# Antibody Fv variants against a DUF6881 domain-containing protein

The target was a DUF6881 domain-containing protein from Aeromicrobium choanae: MRHLQVRWSHGSTDHQVMLYSEIDNDGYEIRKVDEYANGRLDLAGEGIETGSTGLGTERIPPMEEINVDPQSRAAPLDPVEFEQIWDRAKAWFDLP

The starting Fv, with heavy (HC) and light (LC) chains each numbered sequentially: VH: QVHLQQSGAELMKPGASVKISCKATGYTFTGYAMEWVKQRPGHGLEWLGEIYPSDGDAHYNEKFKGKATFTTDTSSNTAYMQLSSLTSEDSAVYYCSRKQWISGRYYWGQGTSVTVSS VL: DIVMTQATPSIPVTPGESVSISCRSNKSLTRGNGSGYLYWFLQRPGQSPRLLIFRGSNRASGVPDRFSGSGSGTAFTLRISRVEAADVGIYFCLQILRKPKTFGAGTKLELK

In silico complex, binder last:
Amino acid sequence: MRHLQVRWSHGSTDHQVMLYSEIDNDGYEIRKVDEYANGRLDLAGEGIETGSTGLGTERIPPMEEINVDPQSRAAPLDPVEFEQIWDRAKAWFDLP
Amino acid sequence: QVHLQQSGAELMKPGASVKISCKATGYTFTGYAMEWVKQRPGHGLEWLGEIYPSDGDAHYNEKFKGKATFTTDTSSNTAYMQLSSLTSEDSAVYYCSRKQWISGRYYWGQGTSVTVSS
Amino acid sequence: DIVMTQATPSIPVTPGESVSISCRSNKSLTRGNGSGYLYWFLQRPGQSPRLLIFRGSNRASGVPDRFSGSGSGTAFTLRISRVEAADVGIYFCLQILRKPKTFGAGTKLELK
């Protein structure tokens, strides 16, 4: 189980600027929070999906390979920090 | 800039095998799955499956298991698909494609035409 | 396998008109209240498919805002307002929720 955060540098207002992921040992995303420039959050996982956010159906690349892409900056994310972000996203949608 | 360059058209006899290539540039080849898609005139598009170049893990559409075999060569950033025991039903345009994880953007090769003469 | 149905094989249009293209699945493509795992592609004659819409309603980069996707569950629609001659081609839906990924048979948009 690992967690990562990704800053995605793009010129579009239609896409997230930060992505926070929980990834299982097989490389599949099991929870995700997307953050937009205005601070809006969307989440996917545990049977929940909001807005245009959904879990990836493909294995997530290693962080080093994500970072080869000049528009992406991936870094490790502490599991406790991920949990706090997840709880914040649930609160955004008034979820238990 | 992601680019997928496929090998040229193939004219084949029934019963033969053919191997098509898809050379990838502009991204980390081992970071993403490569997918293969078949298009026959009048029959639309069919997903054949995918392969992860990092470890060779492949997932086949059951309909094409045994017909198509995926491999990769990470030293040349090239994916391959072999079609075996060719029949006229294998006459199609074959695409390689790759989906970007974050943006959802799809990238497609230019297609490789395979014609199996009866 | 999830079966994707595009019931209309061809739609004749006049430039400037608006058109809707339907795609249905035999199983829900939506998890919870989220967007569908449904993509729309355009294939112009002699070209590879080009992504228009991903996950139900999200426009791909460089796609004009006159293209919009909508729907949920088992029913999805691509709407094209102010159709242009360059919009001629075959429109496919694709589901990516479950493997094997499956395409609709396509809807050809052609000028009257």

All structures and binding effects described here came from computation rather than measurement.

## Glycine in place of HC Gln100, phenylalanine in place of HC Trp101

In CDR-H3, Gln100 grazed target Asp69, while Trp101 covered target Val6, Leu19, Ile60, Pro61 and Ile66. The variant ranked higher and became the incumbent. Phenylalanine kept the last three contacts, and glycine made no steady ones. The pose shifted, giving target Asp69 a hydrogen bond from HC Ser103 and a salt bridge from HC Arg105. A smaller ring and a more flexible backbone may together have let the loop resettle.

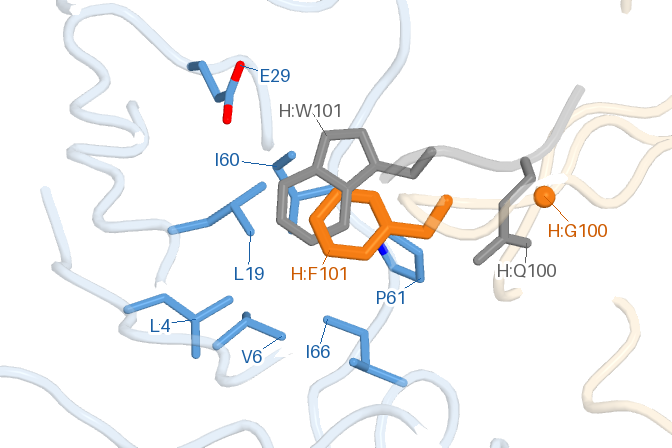
HC Gly100 and Phe101 with target Leu4, Val6, Leu19, Glu29, Ile60, Pro61 and Ile66 (old side chains gray, new orange, target blue). In every panel, a dashed line is a polar contact in that particular model; some don't hold up in repeat predictions, and the text doesn't count them.

## Tyrosines in place of HC Asp55 and LC Lys99

Asp55 in CDR-H2 formed a salt bridge with target Arg59, and Lys99 in CDR-L3 hydrogen-bonded to the backbone of target Thr57. This pair ranked far below the incumbent. No reliable pose emerged, so the loss of those polar links was only a possible cause.

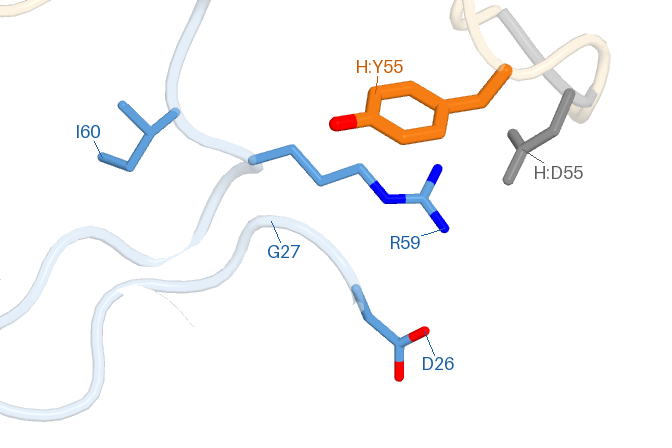
Tyrosine in place of HC Asp55, with target Arg59 and Ile60.

## Tyrosine in place of HC Thr28, histidine in place of HC Tyr52

Thr28 in CDR-H1 hydrogen-bonded to target Glu65, and Tyr52 in CDR-H2 to the backbone of target Arg59. The ranking was essentially unchanged, and the incumbent stayed. In a shifted pose, the new tyrosine lay against target Glu64, Glu65 and Val68, while histidine touched Arg59 without the hydrogen bond. Broader packing perhaps offset the lost side-chain hydrogen bonds.

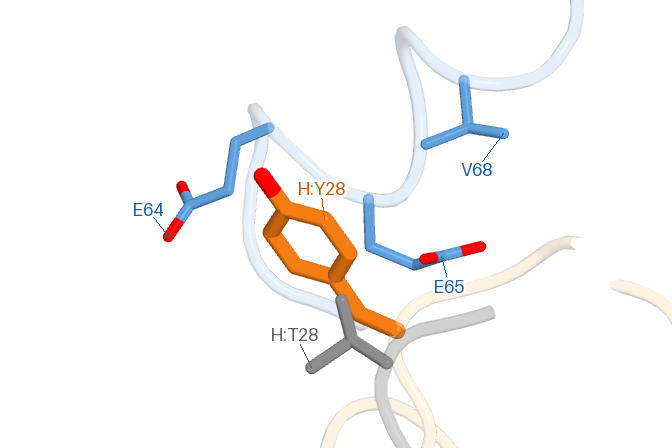
Tyrosine in place of HC Thr28, with target Glu64, Glu65 and Val68.

## Glycine in place of HC Lys99, histidine in place of LC Lys101

These lysines, in CDR-H3 and CDR-L3, both formed salt bridges with target Glu58. The variant was expected to be a weaker binder. Glycine made no lasting contact, and histidine only brushed Glu58. LC Lys99 and HC Tyr52 engaged that glutamate instead, but apparently could not make up for the positive charge removed.

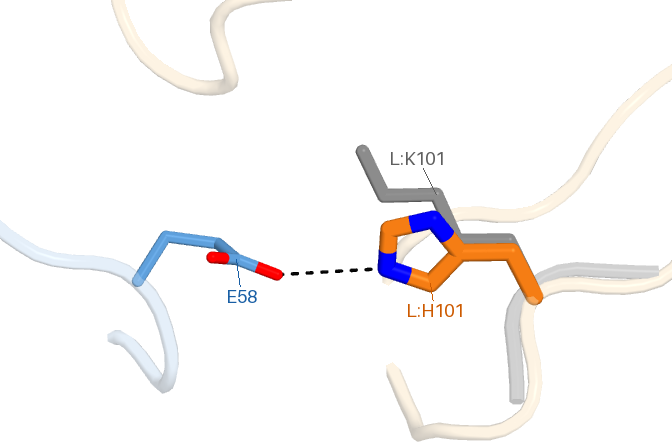
Histidine in place of LC Lys101, with target Glu58 and the old binder overlaid on the new pose.

## Phenylalanine in place of HC Tyr27, lysine in place of HC Phe101, serine in place of HC Gly104

Tyr27 in CDR-H1 skimmed target Glu65. In CDR-H3, Phe101 rested on target Ile60, Pro61 and Ile66, and Gly104 had no stable partner. The combination ranked far lower and could not be placed with confidence. Burying a charged lysine in a hydrophobic patch was a plausible cost, though that mutation was not isolated.

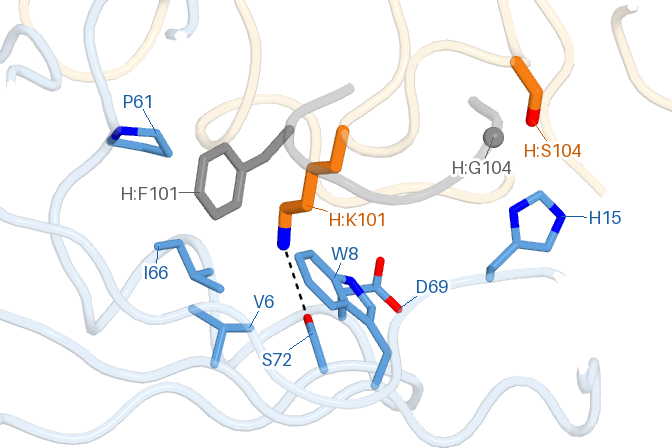
HC Lys101 and Ser104 mutations, with target Val6, Trp8, Pro61 and Ile66.

## Valine in place of HC Asp57, asparagine in place of LC Ser35

Asp57 in CDR-H2 was salt-bridged to target Arg59, and Ser35 in CDR-L1 lightly touched target Ser52. Expected to be a stronger binder, this variant became the incumbent. Each new residue only grazed its predecessor's partner. Elsewhere, LC Ile96 gained a backbone hydrogen bond to target Thr57, and LC Asn58 lost its bond to target His15. The salt bridge seemed dispensable, but the contacts did not clearly explain the gain.

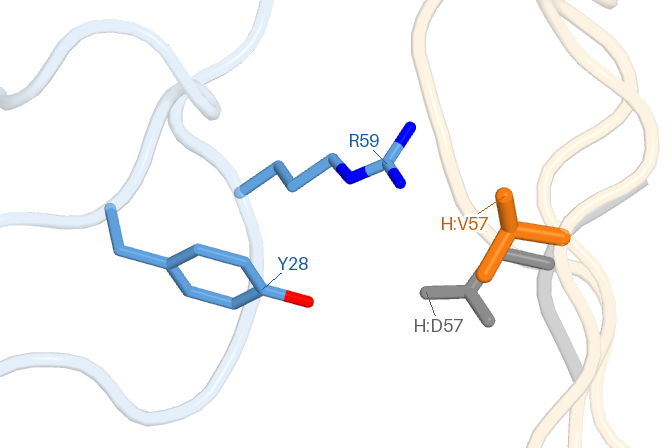
Valine in place of HC Asp57, with target Tyr28 and Arg59.

## Asparagine in place of HC Lys99, tyrosine in place of HC Ser103

Within CDR-H3, Lys99 lay against target Glu58, and Ser103 brushed target Trp8, Asp69 and Gln71. The ranking fell sharply. Asparagine scarcely reached Glu58, tyrosine met target Val6, and LC Phe54 lost contact with target Trp8. Lost charge, added bulk or both could have been responsible.

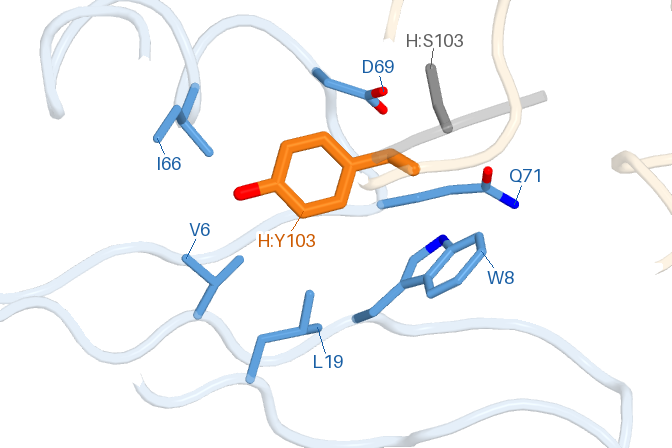
Tyrosine in place of HC Ser103, with target Val6, Trp8 and Asp69.

## Tyrosine in place of HC Phe101, aspartate in place of LC Thr30

Phe101 sat on target Ile60, Pro61 and Ile66, while Thr30 in CDR-L1 had no steady contact. The variant ranked about level with the incumbent and was not adopted. Tyrosine preserved the packing and aspartate found no partner, suggesting that the patch tolerated a hydroxyl on the same ring.

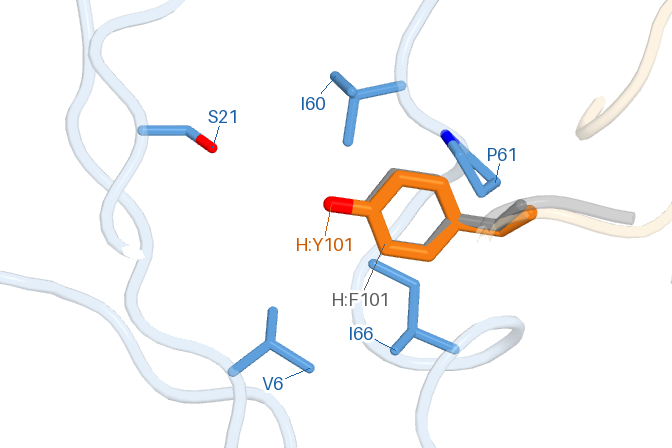
Tyrosine in place of HC Phe101, with target Ile60, Pro61 and Ile66.

## Phenylalanine in place of HC Tyr27, methionine in place of HC Phe101, leucine in place of LC Arg55

Tyr27 grazed target Glu65, Phe101 occupied the hydrophobic patch, and Arg55 in CDR-L2 lay near the like-charged target Lys32. A much weaker binder was predicted. Methionine retained only target Ile66, leucine met target Thr53, and the new phenylalanine skimmed target Asp69. The pose moved, separating HC Thr28 from its hydrogen bonds to Glu65. These losses probably outweighed any relief from repulsion.

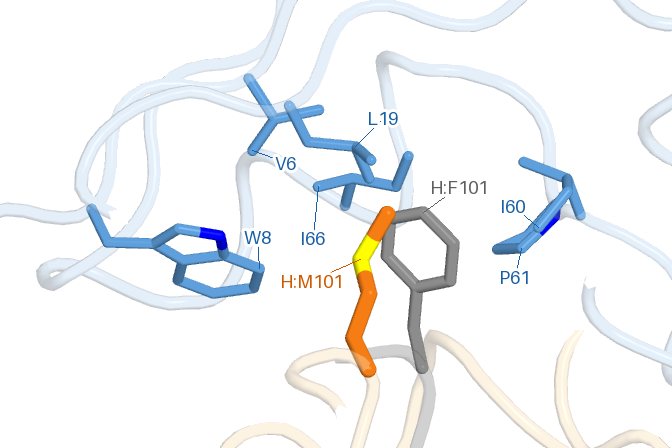
Methionine in place of HC Phe101, with target Ile60, Pro61 and Ile66.

## Arginine in place of HC Tyr32, tyrosine in place of LC Arg31

Tyr32 in CDR-H1 contacted target Pro61 and Glu65, and Arg31 in CDR-L1 leaned on target Glu49. This variant ranked much lower. The new arginine formed a salt bridge with target Glu58, and the new tyrosine hydrogen-bonded to the backbone of target Gly47. However, the shifted pose cost HC Thr28 its bonds to Glu65 and HC Ile102 its packing against target Leu19, apparently a poor trade.

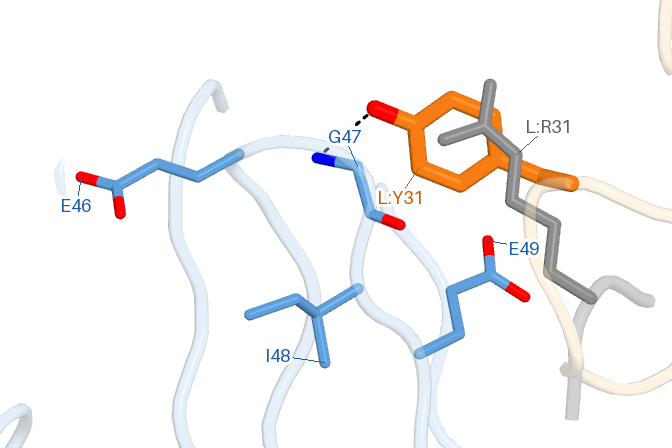
Tyrosine in place of LC Arg31, with target Gly47 and Glu49.

## Serine in place of HC Gly31, lysine in place of LC Leu97, arginine in place of LC Lys101

Gly31 in CDR-H1 brushed target Pro61 and Pro62. In CDR-L3, Leu97 grazed target Thr57, and Lys101 was salt-bridged to target Glu58. The trio ranked higher and took over as incumbent. Serine nestled against target Pro62 and Glu65, while Lys97 remained peripheral. Arginine exchanged the salt bridge for hydrogen bonds to the backbone and side chain of Thr57, and the acidic HC Glu35 and Glu50 no longer sat close to Glu58. Packing, hydrogen bonding and reduced repulsion may all have contributed.

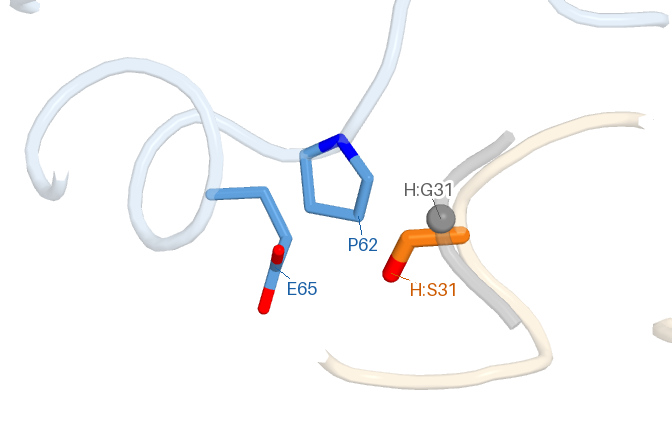
Serine in place of HC Gly31, with target Pro62 and Glu65.

## Glutamate in place of HC Gly104, arginine in place of LC Ile96, phenylalanine in place of LC Lys97

Gly104 in CDR-H3 lacked a steady partner. In CDR-L3, the Ile96 backbone hydrogen-bonded to target Thr57, which Lys97 only skimmed. The result was expected to be a far weaker binder. Arginine kept that bond and added a salt bridge to target Glu58, while the other new residues made little or no contact. Packing was lost between HC Ser103 and target Asp69, and between LC Phe54 and target Trp8, perhaps because replacing glycine disturbed CDR-H3.

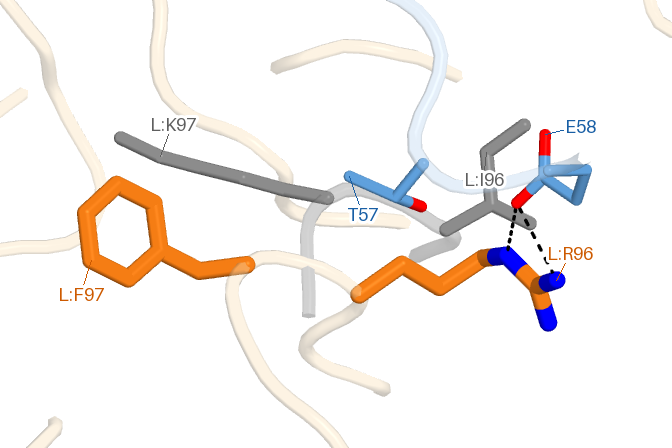
LC Arg96 and Phe97 mutations, with target Thr57 and Glu58.

## Glutamate in place of HC Gly100, asparagine in place of LC Ile96

Gly100 lightly touched target Glu58, and Ile96 held target Thr57 through its backbone. The variant fell far below the incumbent. Asparagine added a hydrogen bond to Glu58, but the new glutamate lay near target Asp69, which lost its contacts with HC Ser103. Repulsion between the acids was a likely contributor.

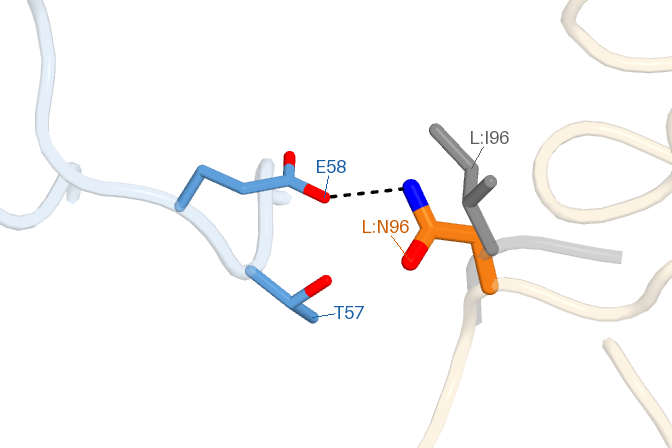
Asparagine in place of LC Ile96, with target Thr57 and Glu58.

## Aspartate in place of HC Ser54, glycine in place of HC Phe101

Ser54 in CDR-H2 grazed target Arg59, and Phe101 covered target Ile60, Pro61 and Ile66. This pair ranked lower. Aspartate found no stable partner, and glycine merely brushed target Glu58. Losing the ring's hydrophobic packing was the simplest explanation.

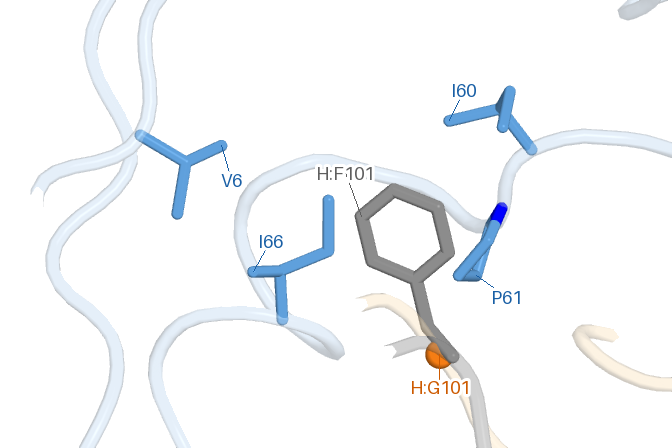
Glycine in place of HC Phe101, with target Ile60, Pro61 and Ile66.

## Arginine in place of HC Tyr52, proline in place of LC Thr30

Tyr52 lay along target Arg59 and bonded to its backbone, while Thr30 skimmed target Glu49, Gly51 and Ser52. Predicted binding was much weaker. Arginine hydrogen-bonded to target Tyr28 but brought positive charge beside Arg59, and proline made only glancing contacts. HC Glu35 and Glu50 again approached target Glu58, so repulsion may have acted at both sites.

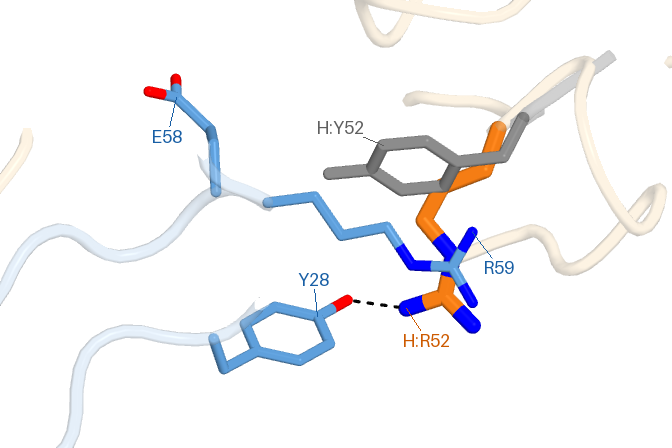
Arginine in place of HC Tyr52, with target Tyr28, Glu58 and Arg59.

## Histidine in place of HC Phe101, asparagine in place of LC Gly36, glutamate in place of LC Asn58

Phe101 filled the hydrophobic patch, Gly36 in CDR-L1 grazed target Ser52, and Asn58 in CDR-L2 rested on target Trp8. The variant ranked far lower. With no dependable pose, a mismatch between more polar side chains and nonpolar surfaces remained conjecture.

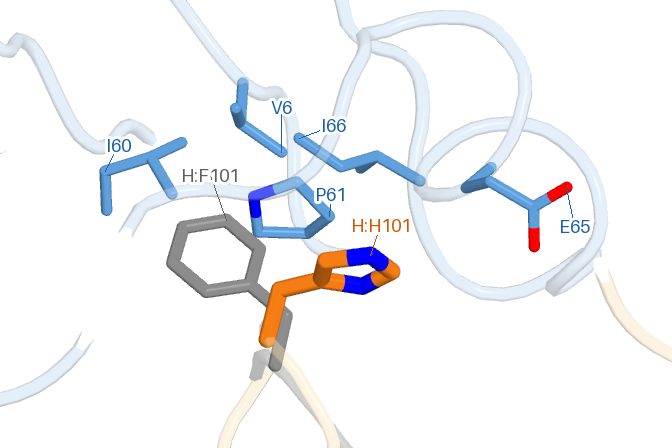
Histidine in place of HC Phe101, overlaid on the incumbent's pose, with target Ile60, Pro61 and Ile66.

## The final design and what the predictions favored

The best design carried HC Ser31, Val57, Gly100 and Phe101 with LC Asn35, Lys97 and Arg101. It ranked far above the start, with a confidently predicted interface.

Its sequence: VH: QVHLQQSGAELMKPGASVKISCKATGYTFTSYAMEWVKQRPGHGLEWLGEIYPSDGVAHYNEKFKGKATFTTDTSSNTAYMQLSSLTSEDSAVYYCSRKGFISGRYYWGQGTSVTVSS VL: DIVMTQATPSIPVTPGESVSISCRSNKSLTRGNGNGYLYWFLQRPGQSPRLLIFRGSNRASGVPDRFSGSGSGTAFTLRISRVEAADVGIYFCLQIKRKPRTFGAGTKLELK

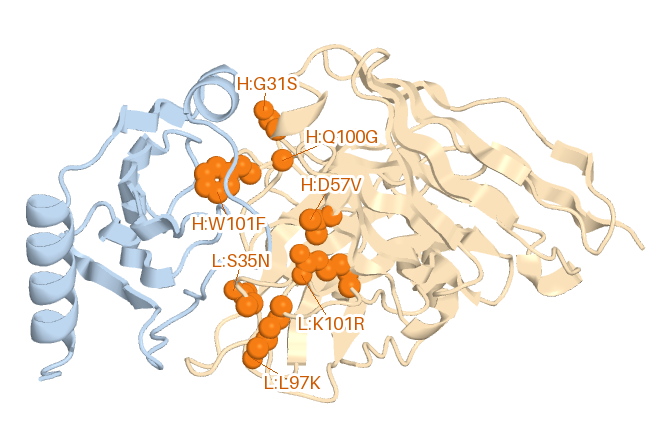
The final complex, with the target pale blue, the binder pale orange and mutated side chains as orange spheres.

Because mutations came in groups, preferences at single positions remained inferences. The predictions favored phenylalanine or tyrosine at HC 101 against target Ile60, Pro61 and Ile66, flanked by glycine at HC 100 and the hydrophobic HC Ile102 on target Trp8 and Leu19. Around that core they favored polar partners: HC Thr28 for target Glu65, HC Ser103 and Arg105 for target Asp69, HC Lys99 for target Glu58, HC Tyr52 and Asp55 for target Arg59, and LC Lys99 and Arg101 for target Thr57. HC Ser31 and Tyr32 supplied packing against the target's Pro61, Pro62 and Glu65.

The predictions disfavored variants that removed the six-membered ring at HC 101 or the positive charge at HC 99, or that placed like charges beside target Asp69 or Arg59. An extra salt bridge or hydrogen bond to target Glu58 did not rescue designs that gave up established contacts elsewhere.